Client: What surface of the target does the binder cover?

Consultant: A helical, largely hydrophobic patch on a cell wall protein from the fungus Beauveria. Leucine, valine, alanine and threonine side chains line it, with charged residues around the rim. Every structure and binding effect here is a computed prediction, not a measurement.

Client: The target sequence is: MKFSVQLALACFSVGVLSNATPRHPTTTIQNVIGECQTGVDNLDTECKAYDGGDTSLLQKTATTLVDIIVRGNTEIAVQPSLSLSATLELTTTVTTFIDHVKILTETLKAKRDVVKAALKCGLVRENIDVINTAAGTFIGTVVGKCNPLAQEVAKQKAQILQALLNGCKEDYSTVNCP

The starting design, a 77-residue minibinder, is: SKEALIEFISDIIRYLWLKYGMKNPIVRAAKRELIQKIKQVKGESDEELSDEEFEEELENIKNLPYMKEALKKKKQQ

Predicted starting complex, target first:
């Protein structure tokens, strides 16, 4: 079949003629983690600026982070399993991301008294729960793409991130942030 | 983050050694790749290891503090 109208329309609708990036599963996963990191940093900025007033921007930023994580999880879930070399290439990206999450959790802890005085502990706790649920699914998906020979060690390293998320939840528990 | 990568690779090598043993041929290629990567990260080599170089590096890794302690504990059990 040559250059028919039907063939041209099919090619343009599928994106075969686009400059879409070739399949680079490691690059896709790294880009998704980078987008999550930007969302974390934006939330950290809004948390640092929070002085006890209106929470609309803080809430919008938290919702945006959840949307980034959920969409990113879908993008990673469709990637093929990684080679051992490709799994190792993720290490710096993941380590940097964990450092940024740690900064956010420290900021949230430092703001706990401001949030308490504003009577917003319940709101922040609900957002932490939604973020932690989405992040838990995301972590599981990333580990699941790692090479099978590295998955148990990758899971152990992912526990560092899970501990940060659990610590943040505890900092805003009904005991610590009534 | 060279340190985090070296630690991750070292943890994988330790896990594979303790779980599958030194002689398991299924994971031998994975161990070679991991050792090669550590050498690359440290700036020591970009070339594939010969069989002789690989065996030398396995012996060097066996003598690292983490590996000595892990092998000692396994032998005691």
């Amino acid at each position: 079949m040559k250059f028919s109208v039907q063939l041209a329309l099919a090619c343009f609708s599928v994106g075969v003629l686009s400059n879409a990036t070739p399949r680079h599963p490691t690059t896709t996963i790294q880009n998704v983690i980078g987008e999550c990191q930007t969302g974390v940093d934006n939330l950290d900025t809004e948390c640092k600026a929070y002085d006890g007033g209106d929470t609309s921007l803080l809430q919008k930023t938290a919702t945006t982070l959840v949307d980034i994580i959920v969409r990113g999880n879908t993008e990673i879930a469709v990637q093929p399993s990684l080679s051992l070399s490709a799994t190792l290439e993720l290490t710096t990206t993941v380590t940097t991301f964990i450092d940024h999450v740690k900064i956010l959790t420290e900021t949230l802890k430092a703001k706990r008294d401001v949030v308490k005085a504003a009577l917003k502990c319940g709101l922040v706790r609900e957002n932490i729960d939604v973020i932690n649920t989405a992040a838990g699914t995301f972590i599981g998906t990333v580990v699941g793409k790692c090479n099978p020979l590295a998955q148990e060690v990758a899971k152990q390293k992912a526990q560092i991130l899970q501990a940060l998320l659990n610590g943040c939840k505890e900092d805003y528990s009904t005991v610590n942030c009534p | 983050s060279k340190e985090a990568l070296i630690e991750f690779i070292s943890d994988i090598i330790r896990y594979l050694w303790l779980k599958y043993g030194m002689k398991n041929p299924i994971v031998r290629a994975a161990k070679r790749e991991l050792i090669q990567k550590i050498k690359q990260v440290k700036g020591e080599s970009d070339e594939e290891l010969s069989d002789e170089e690989f065996e030398e590096e396995l012996e060097n890794i066996k003598n690292l503090p983490y590996m000595k302690e892990a092998l000692k504990k396994k032998k005691q059990q």

How do they fit together?

Consultant: The binder's first helix supplies most of the contacts. Its F8 lies among target T87, L88, T91, V153, A154 and K157. Binder A4 meets target T95, L5 meets L88 and T91, and I9 meets L88. Further along, binder I12, Y15 and L16 cover target L149, A150, E152 and V153. Binder E7 and D11 form salt bridges with target K157. From the second helix, binder E33, L34 and K37 cover target L84 and L88.

Client: Does the binder swap L5F weaken the interaction?

Consultant: Yes, the predicted interaction is weaker than in the starting design. Leucine at this first-helix position rests against target L88 and T91, and phenylalanine reaches the same residues. The rigid ring finds no new partner and may fit this spot less comfortably. L5 stays.

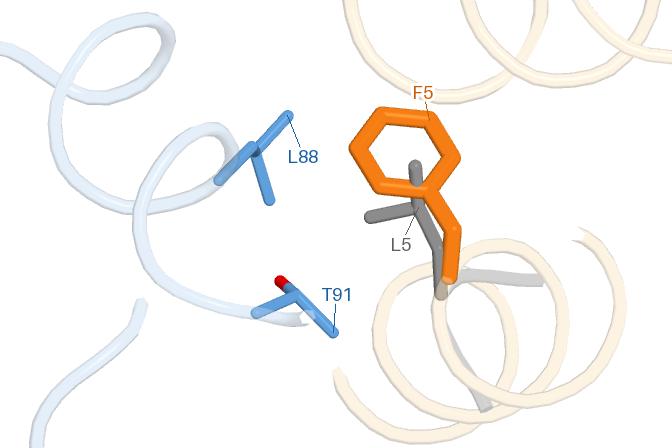
Binder swap L5F beside target L88 and T91, with the old side chain in gray, the new one in orange and target residues in blue. Only one of the repeated predictions is pictured each time, with dashes for its possible hydrogen bonds; the text follows the consensus of the predictions, so the two can differ.

Client: Does the I9Q mutant lose or gain affinity relative to the best design so far?

Consultant: It is predicted to lose a great deal. Binder I9, in the first helix, lies against target L88. With glutamine there, the model cannot place the binder reliably, so there are no new contacts to describe. A polar amide is plausibly a poor neighbor for that leucine, which cannot replace the hydrogen bonds it would make with water. I9 is retained.

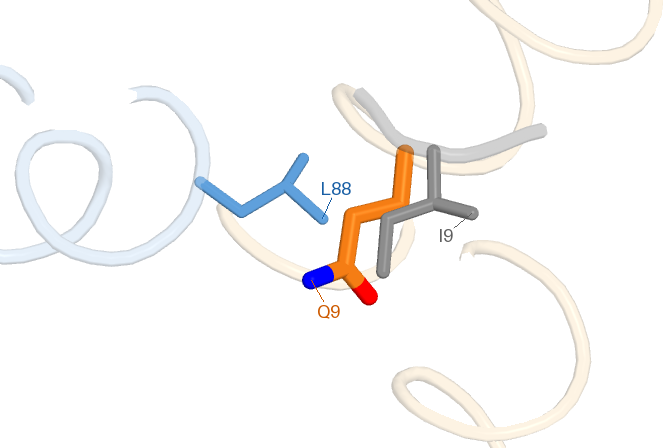
Binder swap I9Q, with target L88.

Client: For the mutant combining S10T and L64T, which way does binding move?

Consultant: Upward: predicted binding improves. Binder position 10 is in the first helix and position 64 is in a loop, and neither keeps contact with the target before or after. One swap adds a methyl group, and the other makes a hydrophobic side chain smaller and more polar. The contacts don't explain the gain, and neither swap can be credited alone. Both carry forward in the best design so far.

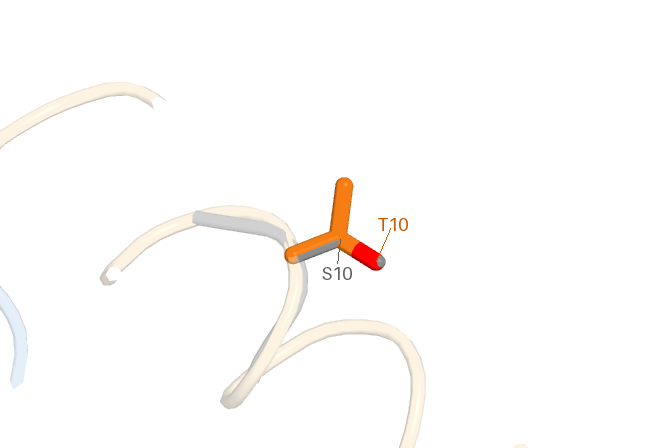
Binder swap S10T, with no target residue near enough to draw.

Client: Is D11K bad news for binding?

Consultant: Yes, the prediction is worse. Binder D11, in the first helix, forms a salt bridge with target K157, whereas lysine in its place leans on target V153. Binder E7 also loses its bridge to K157, and binder A4 loses contact with target T95. Putting a positive charge next to the target's lysine probably unsettles this stretch of helix. D11 stays.

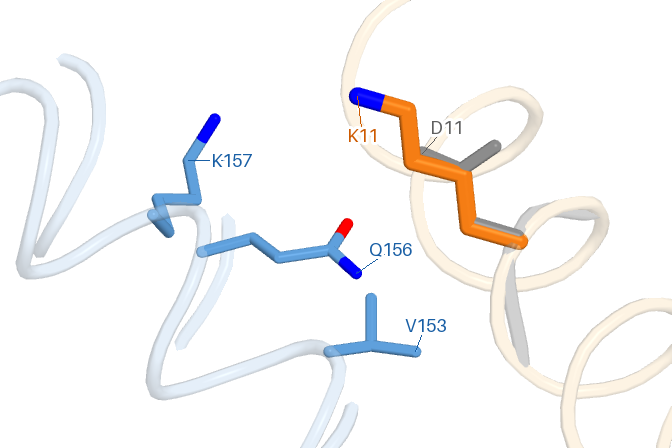
Binder swap D11K, with target V153, Q156 and K157.

Client: Up, down or flat: how does A30D affect binding?

Consultant: Sharply down, in the prediction. Binder A30, in the second helix, only grazes target L84 and L149. Aspartate makes fuller contact with L149, but that puts a larger, charged group against a leucine. Crowding, the cost of shielding a charge from water, or both could be responsible. Alanine is kept.

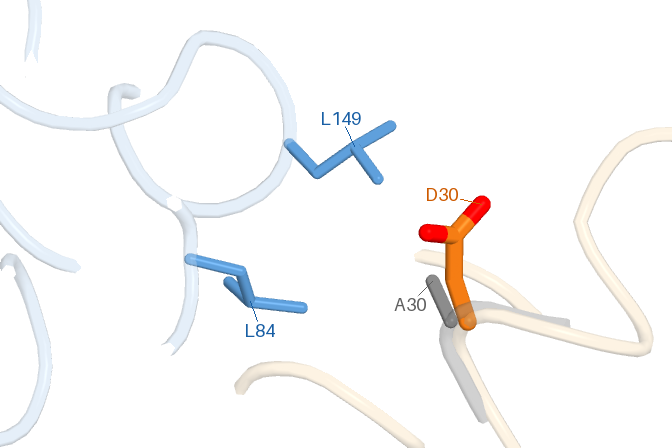
Binder swap A30D, with target L84 and L149.

Client: Do I26E and E57Y together weaken the interaction?

Consultant: No, the modeled interaction is essentially unaffected. Binder position 26, in the second helix, gains a negative charge, while position 57, in the third, trades one for an aromatic ring. Neither holds a lasting contact with the target in either form, which fits the lack of change, although opposing effects could cancel. Neither swap is adopted.

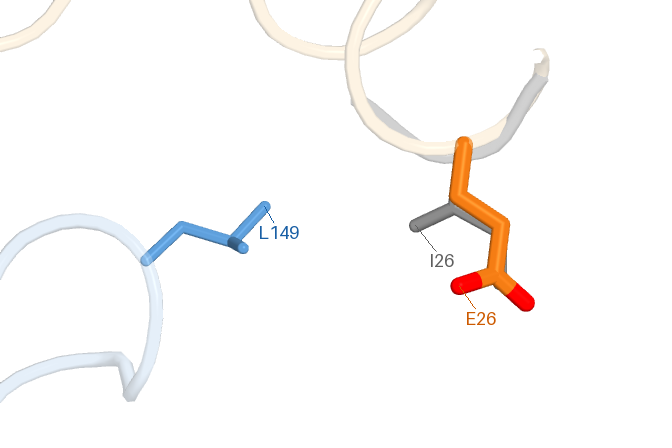
Binder swap I26E, with target L149.

Client: Does the L5Q mutant gain affinity or lose it?

Consultant: It loses predicted affinity. Binder L5 touches target L88 and T91. Glutamine keeps T91 and reaches target T92, forming a hydrogen bond there, but gives up L88. The new bond apparently doesn't repay the loss of leucine's hydrophobic fit, perhaps because water can offer the amide similar bonds. L5 remains.

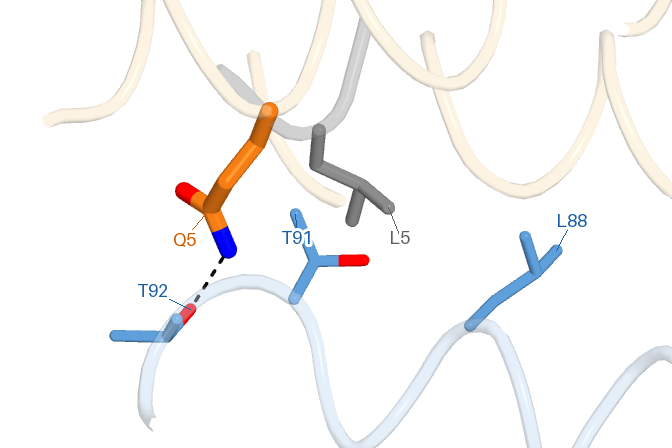
Binder swap L5Q, with target L88, T91 and T92.

Client: What is the direction of any change in binding with I9V?

Consultant: Downward: computed binding deteriorates. Valine at binder position 9 still touches target L88, as isoleucine does, so the contacts offer no clear reason. Valine has one carbon fewer but keeps the branch next to the backbone, so it may give up some packing while remaining awkward in a helix. The swap is dropped.

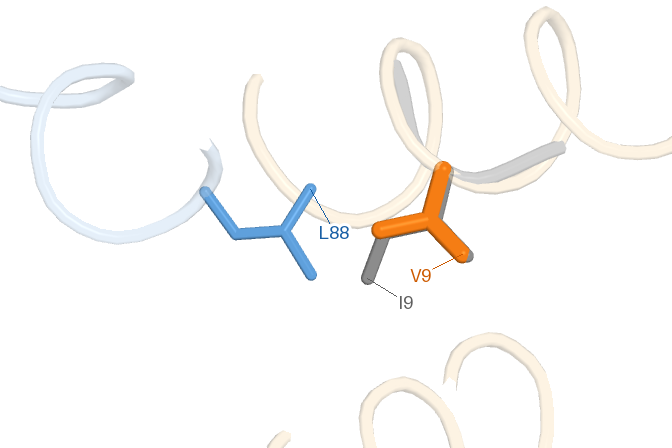
Binder swap I9V, with target L88.

Client: Would I26L be bad news for the binder?

Consultant: Yes, it is expected to bind less well. Neither isoleucine nor leucine at this second-helix position stays in contact with the target. The side chains are equal in size and differ only in branching, and the contacts leave the decline unexplained. I26 stays.

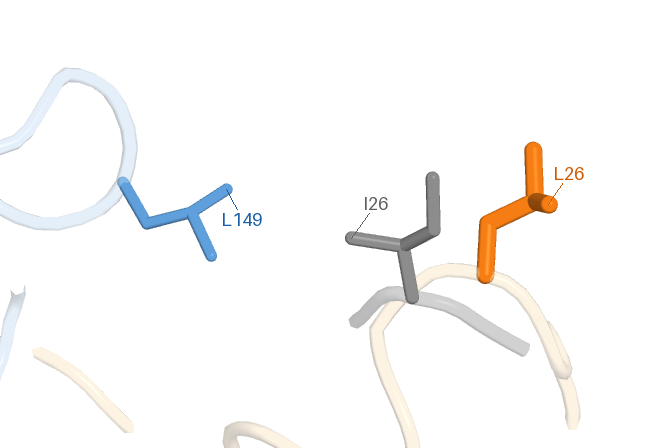
Binder swap I26L, with target L149.

Client: Is binding up, down or flat with I9A?

Consultant: Up, by prediction. Alanine at binder position 9 still reaches target L88, as isoleucine does, although binder A4 loses its contact with target T95. Size alone can't explain this, since valine does worse than isoleucine. One reading is that the position needs a nonpolar group, which excludes glutamine, and benefits from a good helix former. Alanine is both, while isoleucine and especially valine are less suited to helices. I9A joins S10T and L64T in the best design so far.

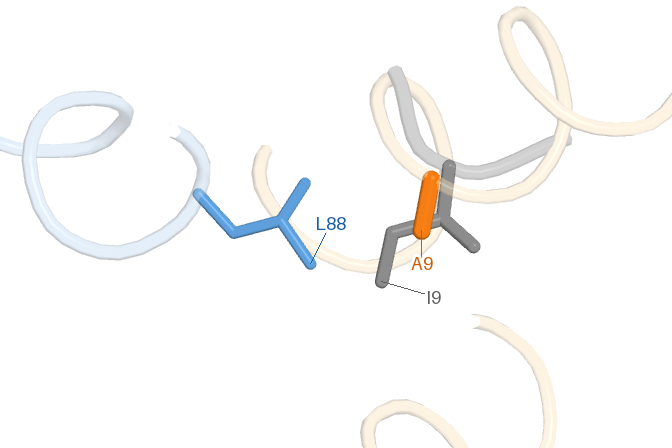
Binder swap I9A, with target L88.

Client: Does A29K weaken the binder's hold on the target?

Consultant: No, the predicted hold is about the same. Binder position 29 is in the second helix, and neither alanine nor lysine there settles against the target. The long, charged side chain presumably has room in the solvent, even though it is next in sequence to the sensitive A30. The swap is not carried forward.

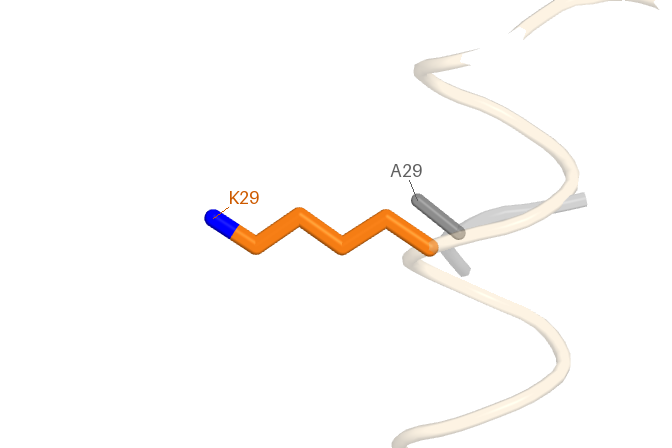
Binder swap A29K, with no target residue within drawing range.

Client: Against the best design so far, does the E7I mutant lose or gain affinity?

Consultant: The prediction is a loss. Binder E7, in the first helix, forms a salt bridge with target K157, while isoleucine only brushes that lysine and has no charge to pair with it. Together with D11K, this suggests that K157 is best met by acidic side chains at both binder positions. E7 is kept.

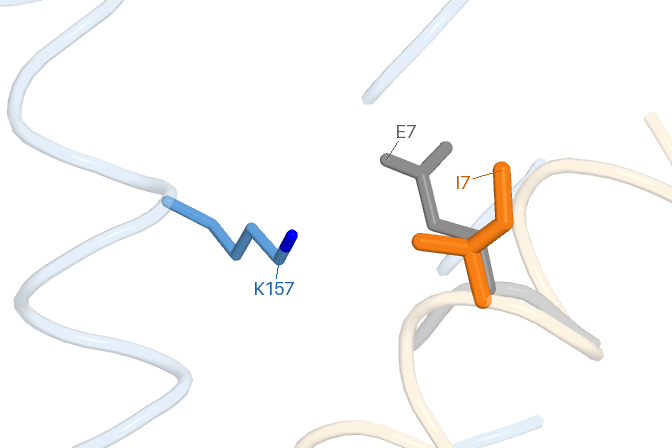
Binder swap E7I, with target K157.

Client: Which way does binding shift with I26E on its own?

Consultant: Neither way: predicted binding stays about level. In the current design, binder I26 lightly touches target L149, and glutamate does the same. Such a marginal contact seems able to tolerate a charge, in line with the earlier paired mutant. Leucine's poorer showing here remains unexplained, so the position can't be assumed to accept anything. I26 remains.

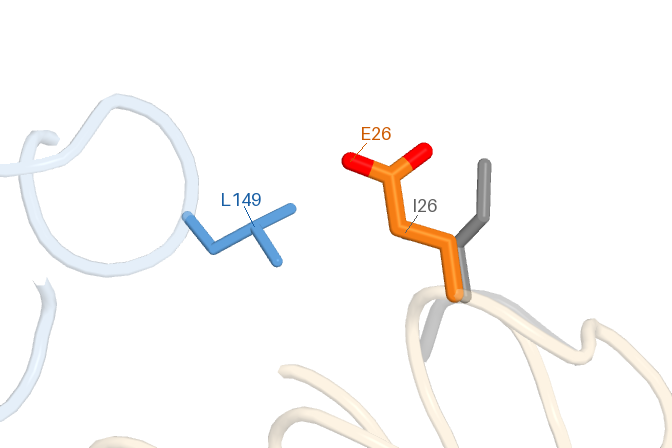
Binder swap I26E, made alone, with target L149.

Client: Is A30V bad news for the interaction?

Consultant: Yes, the predicted interaction is far weaker. Binder A30 just skims target L84 and L149, whereas valine presses against L149. Valine is nonpolar and fares badly as aspartate does, so charge can't be the whole explanation. Both are bigger than alanine and less favorable in a helix. The likely lesson is that the second helix needs a small residue here to sit close to the target. A30 stays.

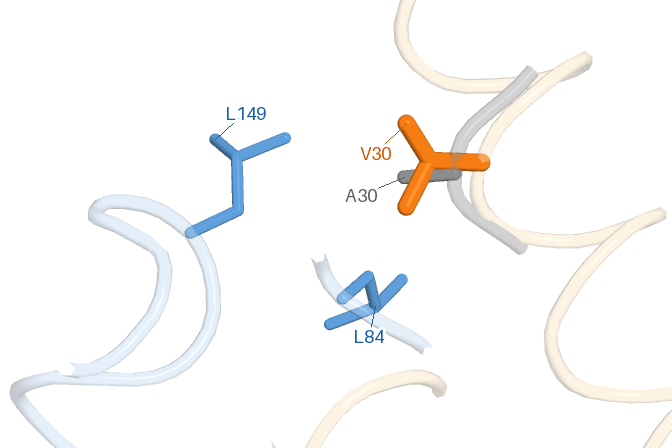
Binder swap A30V, with target L84 and L149.

Client: For K31I, is binding up, down or flat?

Consultant: Up, according to the model. Binder position 31 is in the second helix, and neither lysine nor isoleucine has a persistent contact with the target, so the contacts don't account for the gain. A hydrophobic side chain might steady the binder's own fold, but that is conjecture. K31I becomes part of the best design so far.

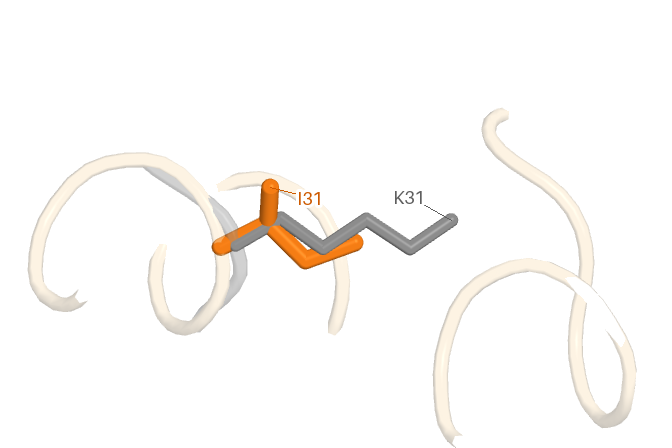
Binder swap K31I, with no target residue close enough to show.

Client: Does combining L5V with E33Q weaken the interaction?

Consultant: No, it is predicted to be essentially unchanged. Valine at binder position 5 keeps target T91 but no longer reaches L88. In the second helix, binder E33 lies against target L84 and hydrogen-bonds to the backbone of target S85; glutamine keeps only the L84 contact. Binder K37 also loses a salt bridge with target E89. These losses may be minor or offset by something else, and the swaps' separate effects can't be told apart. Neither is kept.

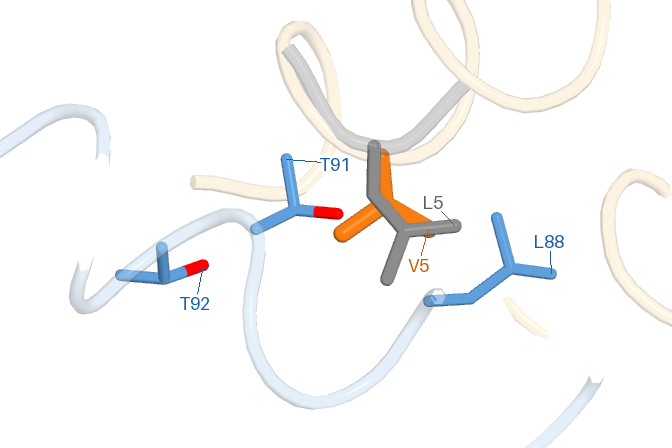
Binder swap L5V, with target L88, T91 and T92.

Client: Which design is best overall?

Consultant: The one carrying I9A, S10T, K31I and L64T. It is predicted to bind far better than the starting design, and its interface is modeled with confidence. Of those positions, only 9 touches the target.

Its sequence is: SKEALIEFATDIIRYLWLKYGMKNPIVRAAIRELIQKIKQVKGESDEELSDEEFEEELENIKNTPYMKEALKKKKQQ

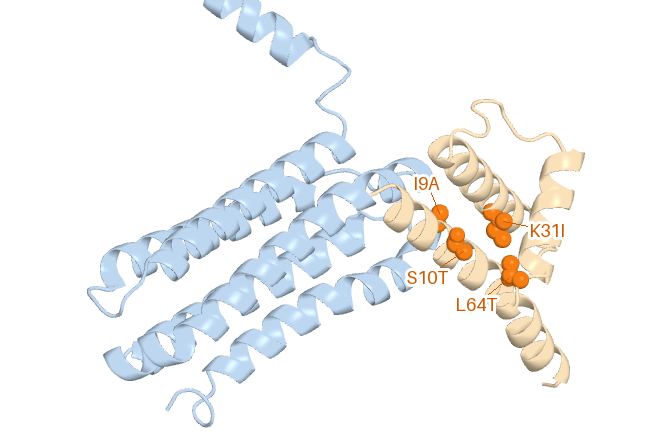
The final complex, with the target in pale blue, the binder in pale orange and side chains that differ from the start as orange spheres.

Client: What does this target want from a binder?

Consultant: The predictions favor a nonpolar face over target L84, L88, L149 and V153. Binder F8 sits at its center, with I12, Y15, L16 and L34 alongside, though none of these is varied here. Leucine suits binder position 5, with valine tolerated in the company of E33Q. Alanine is preferred at position 9, beside target L88, and at position 30, near target L84 and L149.

At the rim, the predictions favor acidic residues at binder positions 7 and 11, facing target K157. The final model also has binder K37 paired with target E89, E33 bonded to the backbone of target S85, and the backbone of binder S1 bonded to target T92, although the E33 and K37 links appear dispensable in one mutant. Away from the interface, they favor I31 and the T10 and T64 pair.

Above all, they argue against glutamine at binder position 9 and aspartate or valine at 30. They also disfavor phenylalanine or glutamine at 5, valine at 9, leucine at 26, and removing or reversing the negative charges that meet target K157.